The starting design is a 70-residue minibinder that lays its first two helices against the target, an N-acetyltransferase domain-containing protein.

Target sequence: MISERVTGALVIRTALPAEAETIADLHVRARSTYYPDGLPQADFDWAEAWRGAIERPDGHVLCAVAQGRIAGIASFRTPQGAPADTVKLFQFHVDPGHWRAGVGTALHAACVEEWRADGKRTAVLDVHTDNRRAQGFYARQGWIPDPENPPAEGDHHLFLCFSVPGQ

Starting binder: MPRLSPRTRERLDRLLRSLRELFREGRMTPRQVEDELSFFFDFFAGNNPESREEMEETIEAFLADLERQR

Here is the predicted structure of the unmutated complex.
């Protein structure tokens, strides 16, 4: 079980299955920020998707809580077929209402500490080419283009990697 | 033959129907449809190779069908 982290008025902890609807709402709000015309509503139960992610035995979902409200979420695990010391950051979202409050930086630091503690050496992610805010954030945290998945014409996702600091 | 669980299959089928409708209405581009399916795969593809392969084949067939409708 991940230890509770406190940074000022911000707490980083493992998400609970009962929080799946709140987390799904945050997920949709964050994603909507990088579609120019908003995110069309498909007939799909994102709360059920997030409950599944929270309950996966091979995964971790962290949330950042500010003033009693979930302000950020992160989901990571080792992908099927990847080396055991590689982790993929599958989801990383900060509530648009909490931008510029340090939530993203605190949540990312908590992810990195979990990766260090779990012996991970490399983290990977993919980010939508239209999501300039996230791309800038990841660059500032030290993510670089993944040499194993270099940019190609026609791609709408950019693949990044991060060297997890050693013990 | 690889098999998705009935629950995962129902979730996928429901999403595919919704995406096809949005695409036909001009509310999603093919790229946006692919992104939604990539999120679905990330959330629901388990570690069972047979079920992962079935999901990939289903998604590929769906995208090919959308291309024929362009």
């Amino acid at each position: 079980m991940i230890s509770e982290r406190v940074t000022g008025a911000l707490v980083i902890r493992t998400a609970l299955p009962a929080e799946a609807e709140t987390i799904a709402d945050l997920h949709v709000r964050a994603r909507s920020t990088y579609y120019p015309d908003g995110l069309p509503q498909a007939d799909f139960d994102w709360a059920e998707a997030w409950r599944g992610a929270i309950e996966r035995p091979d995964g971790h979902v962290l949330c950042a809580v500010a003033q009693g409200r979930i302000a950020g979420i992160a989901s990571f695990r080792t992908p099927q077929g990847a080396p055991a010391d590689t982790v993929k950051l599958f989801q990383f979202h900060v509530d648009p209402g909490h931008w510029r409050a340090g939530v993203g930086t605190a949540l990312h630091a908590a992810c990195v500490e979990e990766w260090r503690a779990d012996g991970k050496r490399t983290a990977v992610l993919d980010v939508h080419t239209d999501n300039r805010r996230a791309q800038g954030f990841y660059a500032r945290q030290g993510w670089i283009p993944d040499p194993e998945n270099p940019p190609a014409e026609g791609d709408h996702h950019l693949f990044l990697c991060f060297s997890v600091p050693g013990q | 033959m690889p098999r998705l669980s009935p629950r995962t299959r129902e979730r996928l089928d429901r999403l595919l129907r919704s995406l096809r409708e949005l695409f036909r209405e001009g509310r999603m581009t093919p790229r946006q449809v692919e992104d939604e399916l990539s999120f679905f795969f990330d959330f629901f593809a388990g570690n069972n190779p047979e079920s992962r392969e079935e999901m990939e084949e289903t998604i590929e067939a769906f995208l090919a069908d959308l291309e024929r409708q362009r």

Helix 1 follows the target's P40–F44 loop and reaches its E48. Helix 2 sets four phenylalanines and several polar residues against the target's helices, strands and loops. All structures and binding changes here are computed predictions, not measurements. Each mutant is compared with its parent, the best design so far.

## E36→K and R52→I

Binder E36 forms a salt bridge with target R31, and binder R52 touches target Q80. Does E36→K with R52→I raise, lower or preserve predicted binding?

It lowers it sharply. K36 rests against target W46, and I52 has no stable partner. Reversing the charge beside an arginine probably hurts, though neither mutation is tested alone.

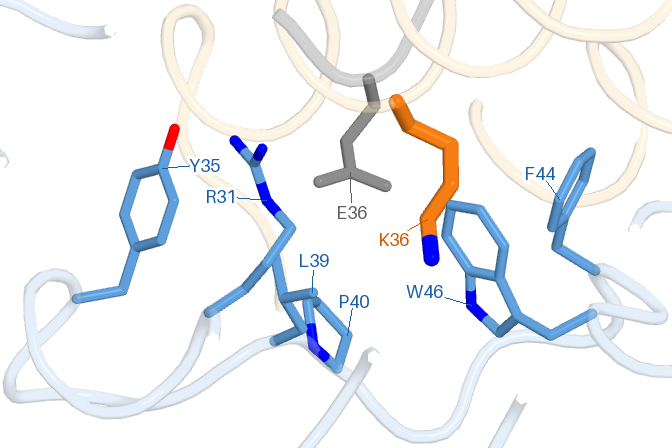
E36→K, with the old side chain gray, the new one orange, and target residues, including R31 and W46, blue. Dashes in these pictures mark polar contacts in a single prediction; the discussion ignores those that don't recur across predictions.

## S5→A and L15→F

Binder S5, in a loop, makes no lasting contact, while L15 in helix 1 meets target F44. Is the interaction likely to be reinforced by S5→A with L15→F?

No, it is likely to be badly undermined. The binder cannot be placed reliably, so no contacts explain why.

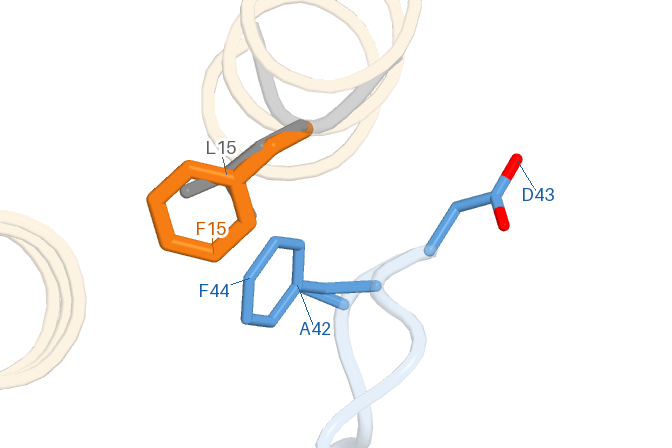
L15→F near target A42, D43 and F44.

## F40→M and F44→A

In helix 2, binder F40 and F44 both touch the target's F44, and binder F44 also meets target A49. Does F40→M with F44→A help or hurt?

It hurts predicted binding greatly, leaving no dependable binding arrangement. Removing both rings probably dismantles a hydrophobic cluster.

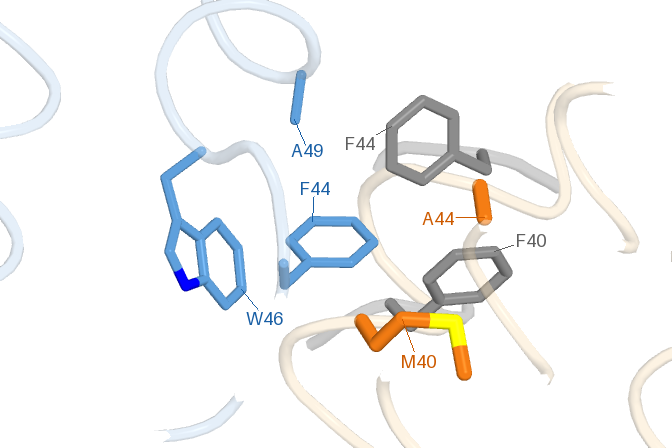
F40→M and F44→A near target F44, W46 and A49.

## R31→Q and N47→D

Binder R31 in helix 2 hydrogen-bonds to target H156; loop residue N47 bonds to target D58 and touches Q80. What is expected of R31→Q with N47→D?

Binding is likely comparable to the parent's. Q31 hydrogen-bonds to target H128 and H156. D47 pairs with target R56 but sits near the acidic D58, so attraction and repulsion may cancel. Neither mutation is kept.

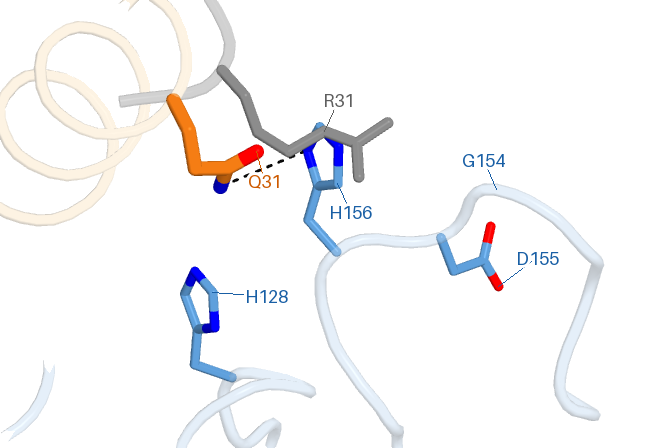
R31→Q near target H128 and H156.

## F43→L

Binder F43 in helix 2 nestles among target H27, W46, A49, W50, A53 and Q91. Is the F43→L mutant predicted to bind worse than the parent?

Yes, far worse. Leucine reaches only W46, A49 and W50, suggesting it is too small for this partly aromatic pocket.

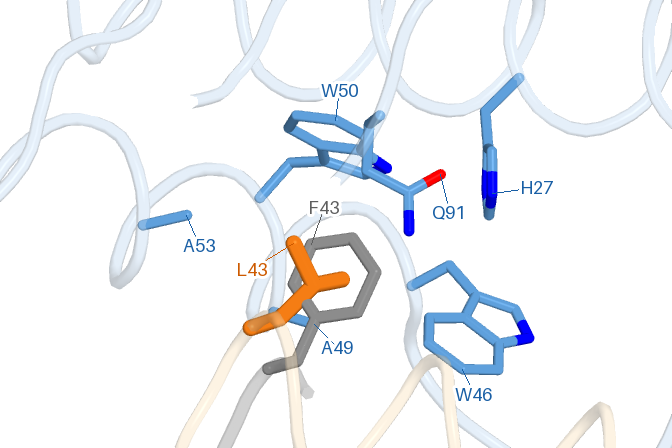
F43→L among target H27, W46, W50 and Q91.

## S18→K and F40→A

Binder S18 in helix 1 lies against target A42 and hydrogen-bonds to the D43 backbone; binder F40 touches target F44. Before S18→K with F40→A is ordered, is it expected to hurt binding?

Yes, severely, and the binder's placement becomes uncertain. Lysine may crowd the target loop, alanine may leave a cavity, or both.

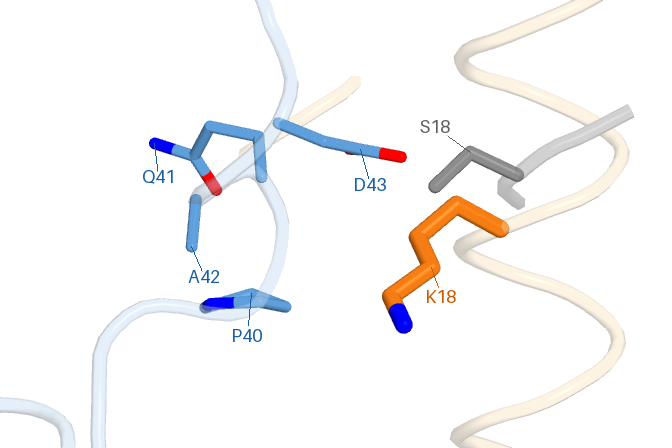
S18→K beside target P40 through D43.

## F43→I and R52→K

Binder F43 fills the pocket by target W46 and W50, and R52 in helix 3 meets target Q80. Does F43→I with R52→K raise, lower or preserve predicted binding?

It lowers it greatly. I43 touches only target A49, and K52 holds no contact. Poor pocket filling is the likely cause, as with leucine, though K52 may contribute.

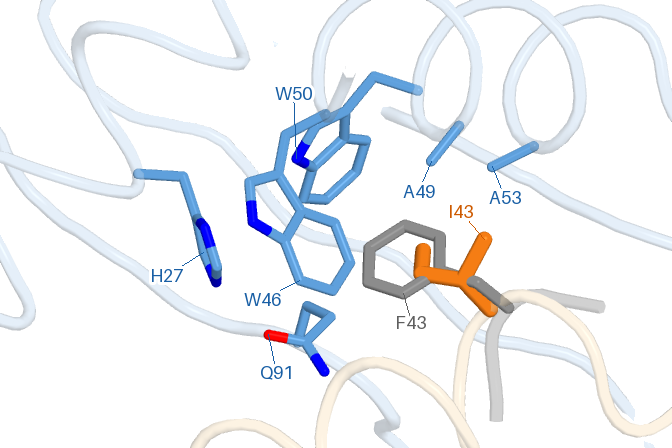
F43→I among target W46, A49 and W50.

## R11→K and Q32→M

Binder R11 in helix 1 pairs with target E48, and Q32 in helix 2 leans on target Y35. Is R11→K with Q32→M likely to reinforce the interaction?

Yes, predicted binding improves, and this mutant becomes the parent. K11 keeps the salt bridge, while M32 touches target P40 as well as Y35. Methionine plausibly suits those rings better than a polar amide, but the gain belongs to the pair of mutations.

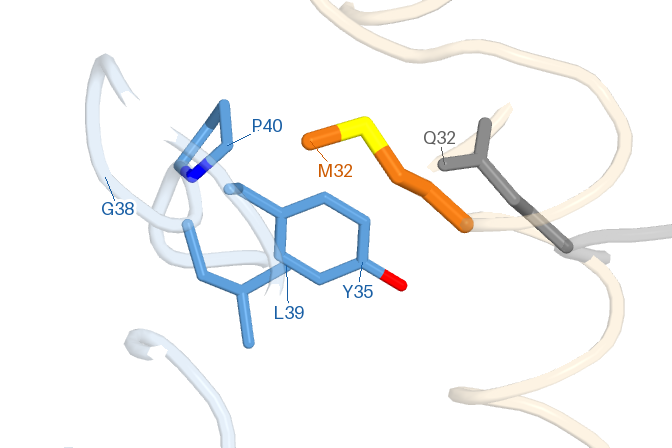
Q32→M near target Y35 and P40.

## F44→L

Binder F44 rests on target F44 and A49. Does F44→L help or hurt?

Neither, by prediction, so the parent stays. Leucine loses target A49 but still meets target F44, so a sizeable hydrophobic side chain may suffice here.

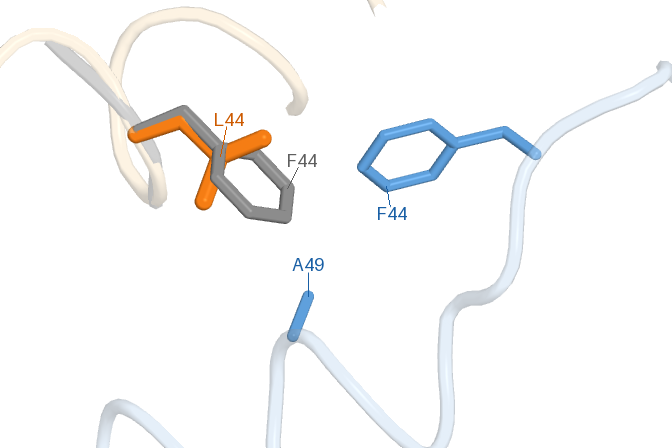
Binder F44→L near target F44 and A49.

## F43→V

In this parent, binder F43 contacts target W46, A49, W50, A53 and Q91. How is F43→V expected to compare?

Binding is likely impaired. Valine retains only A49. Binder L15 and E36 pick up target W46, but apparently cannot make up for the missing ring.

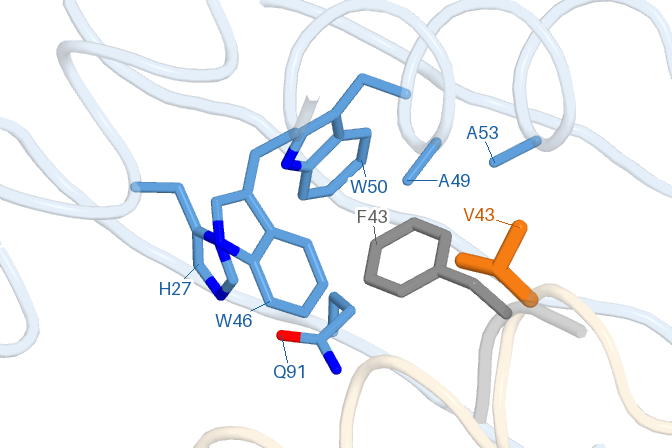
F43→V among target W46, A49 and W50.

## N47→D

Binder N47 now lies against target P79 and F90. Is N47→D alone predicted to bind worse than the parent?

No, better, and it is carried forward. D47 forms a salt bridge with target R77 and touches P79 and Q80. That charge pair probably helps. Alongside R31→Q in the earlier parent, the aspartate instead sat by target R56 and D58, so its value seems to depend on placement.

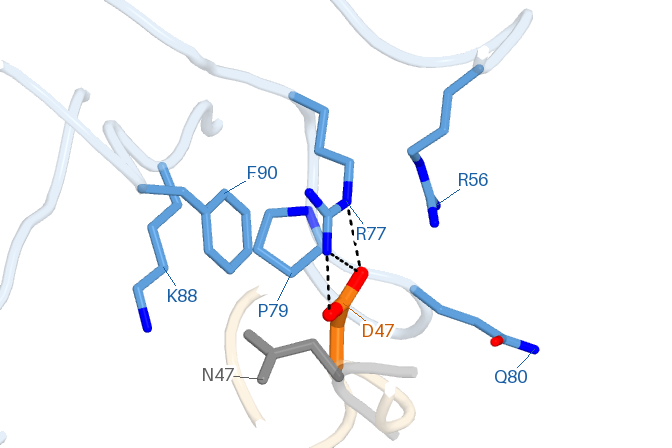
N47→D near target R77, P79 and Q80.

## E34→R and F39→V

In helix 2, binder E34 hydrogen-bonds to target H128 and H157, and F39 touches target H27, R31, W46, Q91 and H93. Would ordering E34→R with F39→V cost any predicted binding?

No, it is essentially neutral, and the parent stays. R34 bonds to target H156, and V39 keeps target R31 and W46. The contacts do not explain why the losses cost so little.

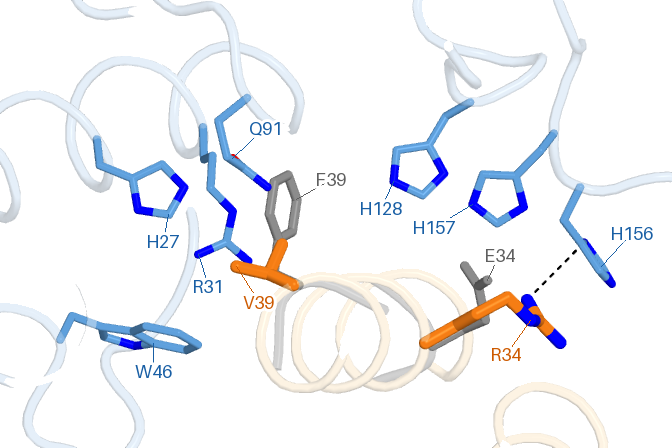
F39→V and E34→R near target R31, W46, H128 and H156.

## L15→F and M28→F

Binder L15 touches target F44, and loop residue M28 touches target P40. Does L15→F with M28→F raise, lower or preserve predicted binding?

It lowers it. F15 adds target A42 and W46, and F28 adds target L39, but binder L22 loses target P40 and binder D35 loses its salt bridge to target R31. The added bulk may displace useful neighbors.

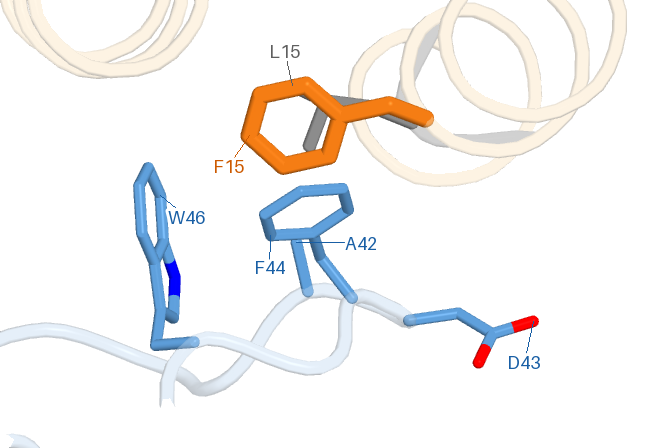
L15→F near target A42, F44 and W46.

## N48→T

Binder N48, in a loop, only grazes target Q80. Is N48→T likely to reinforce the interaction?

No, it is predicted to stay much the same, and the mutation is dropped. T48 has no lasting partner. Binder D47 loses its salt bridge, perhaps offset by new hydrogen bonds from binder E34 and S38 to target H156 and H157.

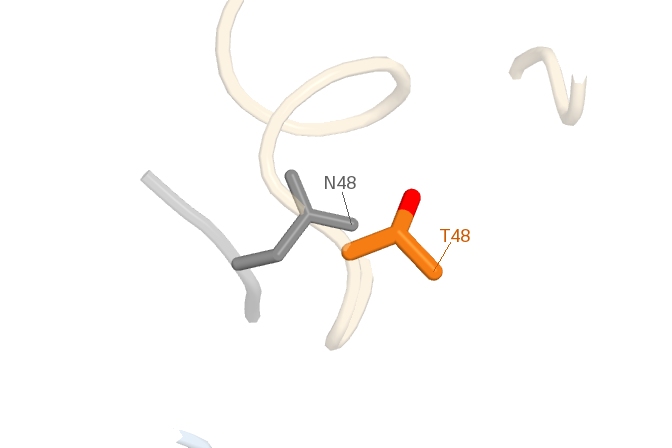
N48→T, with the parent overlaid on the mutant and no target residue near enough to draw.

## K11→Q and D47→W

Binder K11 and D47 form salt bridges with target E48 and R77, respectively. Does K11→Q with D47→W help or hurt?

It hurts predicted binding greatly. Q11 hydrogen-bonds to target E48 and touches target F44, while W47 merely brushes the target around P79. Losing both charge pairs is a likely cause, although tryptophan's bulk may also matter.

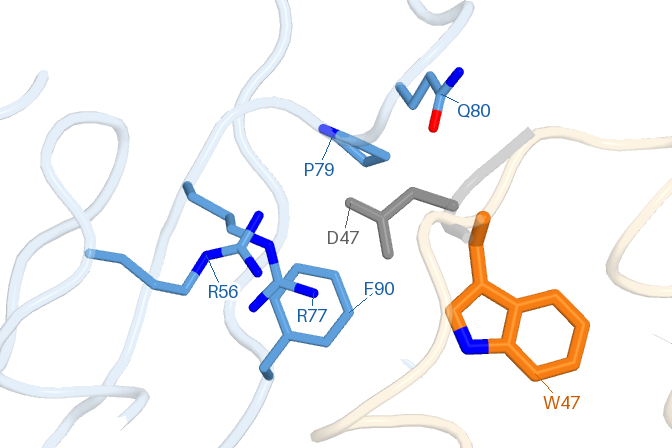
D47→W near target R77, P79 and F90.

## L22→K

Binder L22 in helix 1 covers target P40 and A42. What is the expected outcome of L22→K?

Binding is likely weaker than the parent's. K22 meets target Q41 and pairs with D43 instead, and binder S18 loses target A42. The new salt bridge apparently does not repay the lost hydrophobic packing.

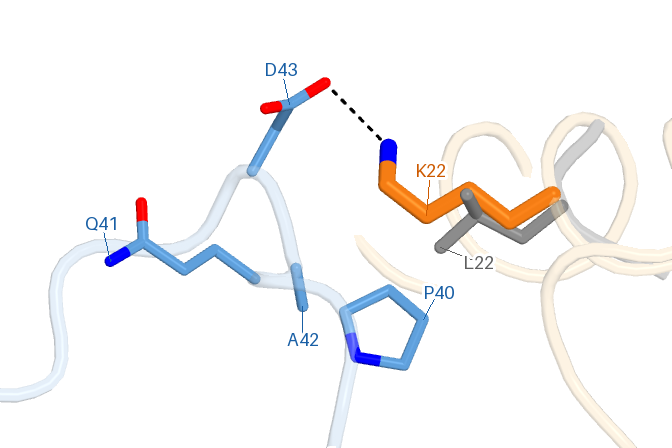
L22→K beside target P40 through D43.

## What does this target want?

The best design carries R11→K, Q32→M and N47→D. It is predicted to bind far better than the start, with a confidently modelled interface.

Final binder: MPRLSPRTREKLDRLLRSLRELFREGRMTPRMVEDELSFFFDFFAGDNPESREEMEETIEAFLADLERQR

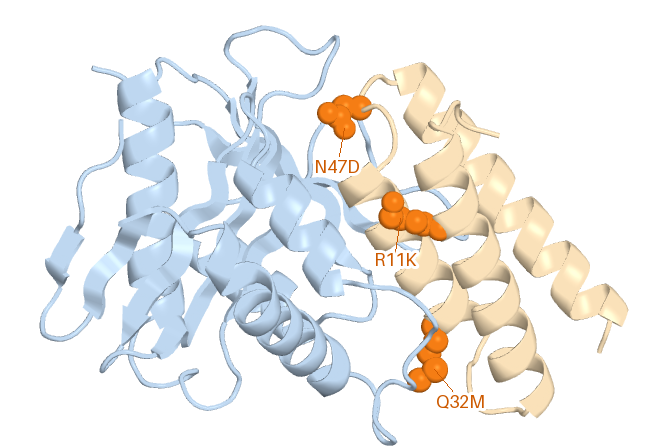
The final complex, with the target pale blue, the binder pale orange, and side chains changed from the start as orange spheres.

The predictions favor a hydrophobic center on helix 2, above all phenylalanine at binder position 43, in the pocket by target W46 and W50. Binder L15, F40 and F44 gather around target F44. Leucine is tolerated at binder position 44, as is valine at 39 alongside E34→R. Along the target's P40 loop, the favored binder has a small serine at 18, leucine at 22 and methionines at 28 and 32, though only 22 is tested alone.

Around that center, the predictions favor complementary charges: a basic residue at 11 for target E48, acids at 35 and 36 for target R31, and aspartate at 47 for target R77. They argue against smaller aliphatic residues at 43 and lysine at 22. Paired mutations also caution against lysine at 36, phenylalanine at 15, shrinking 40, and removing the charges at both 11 and 47.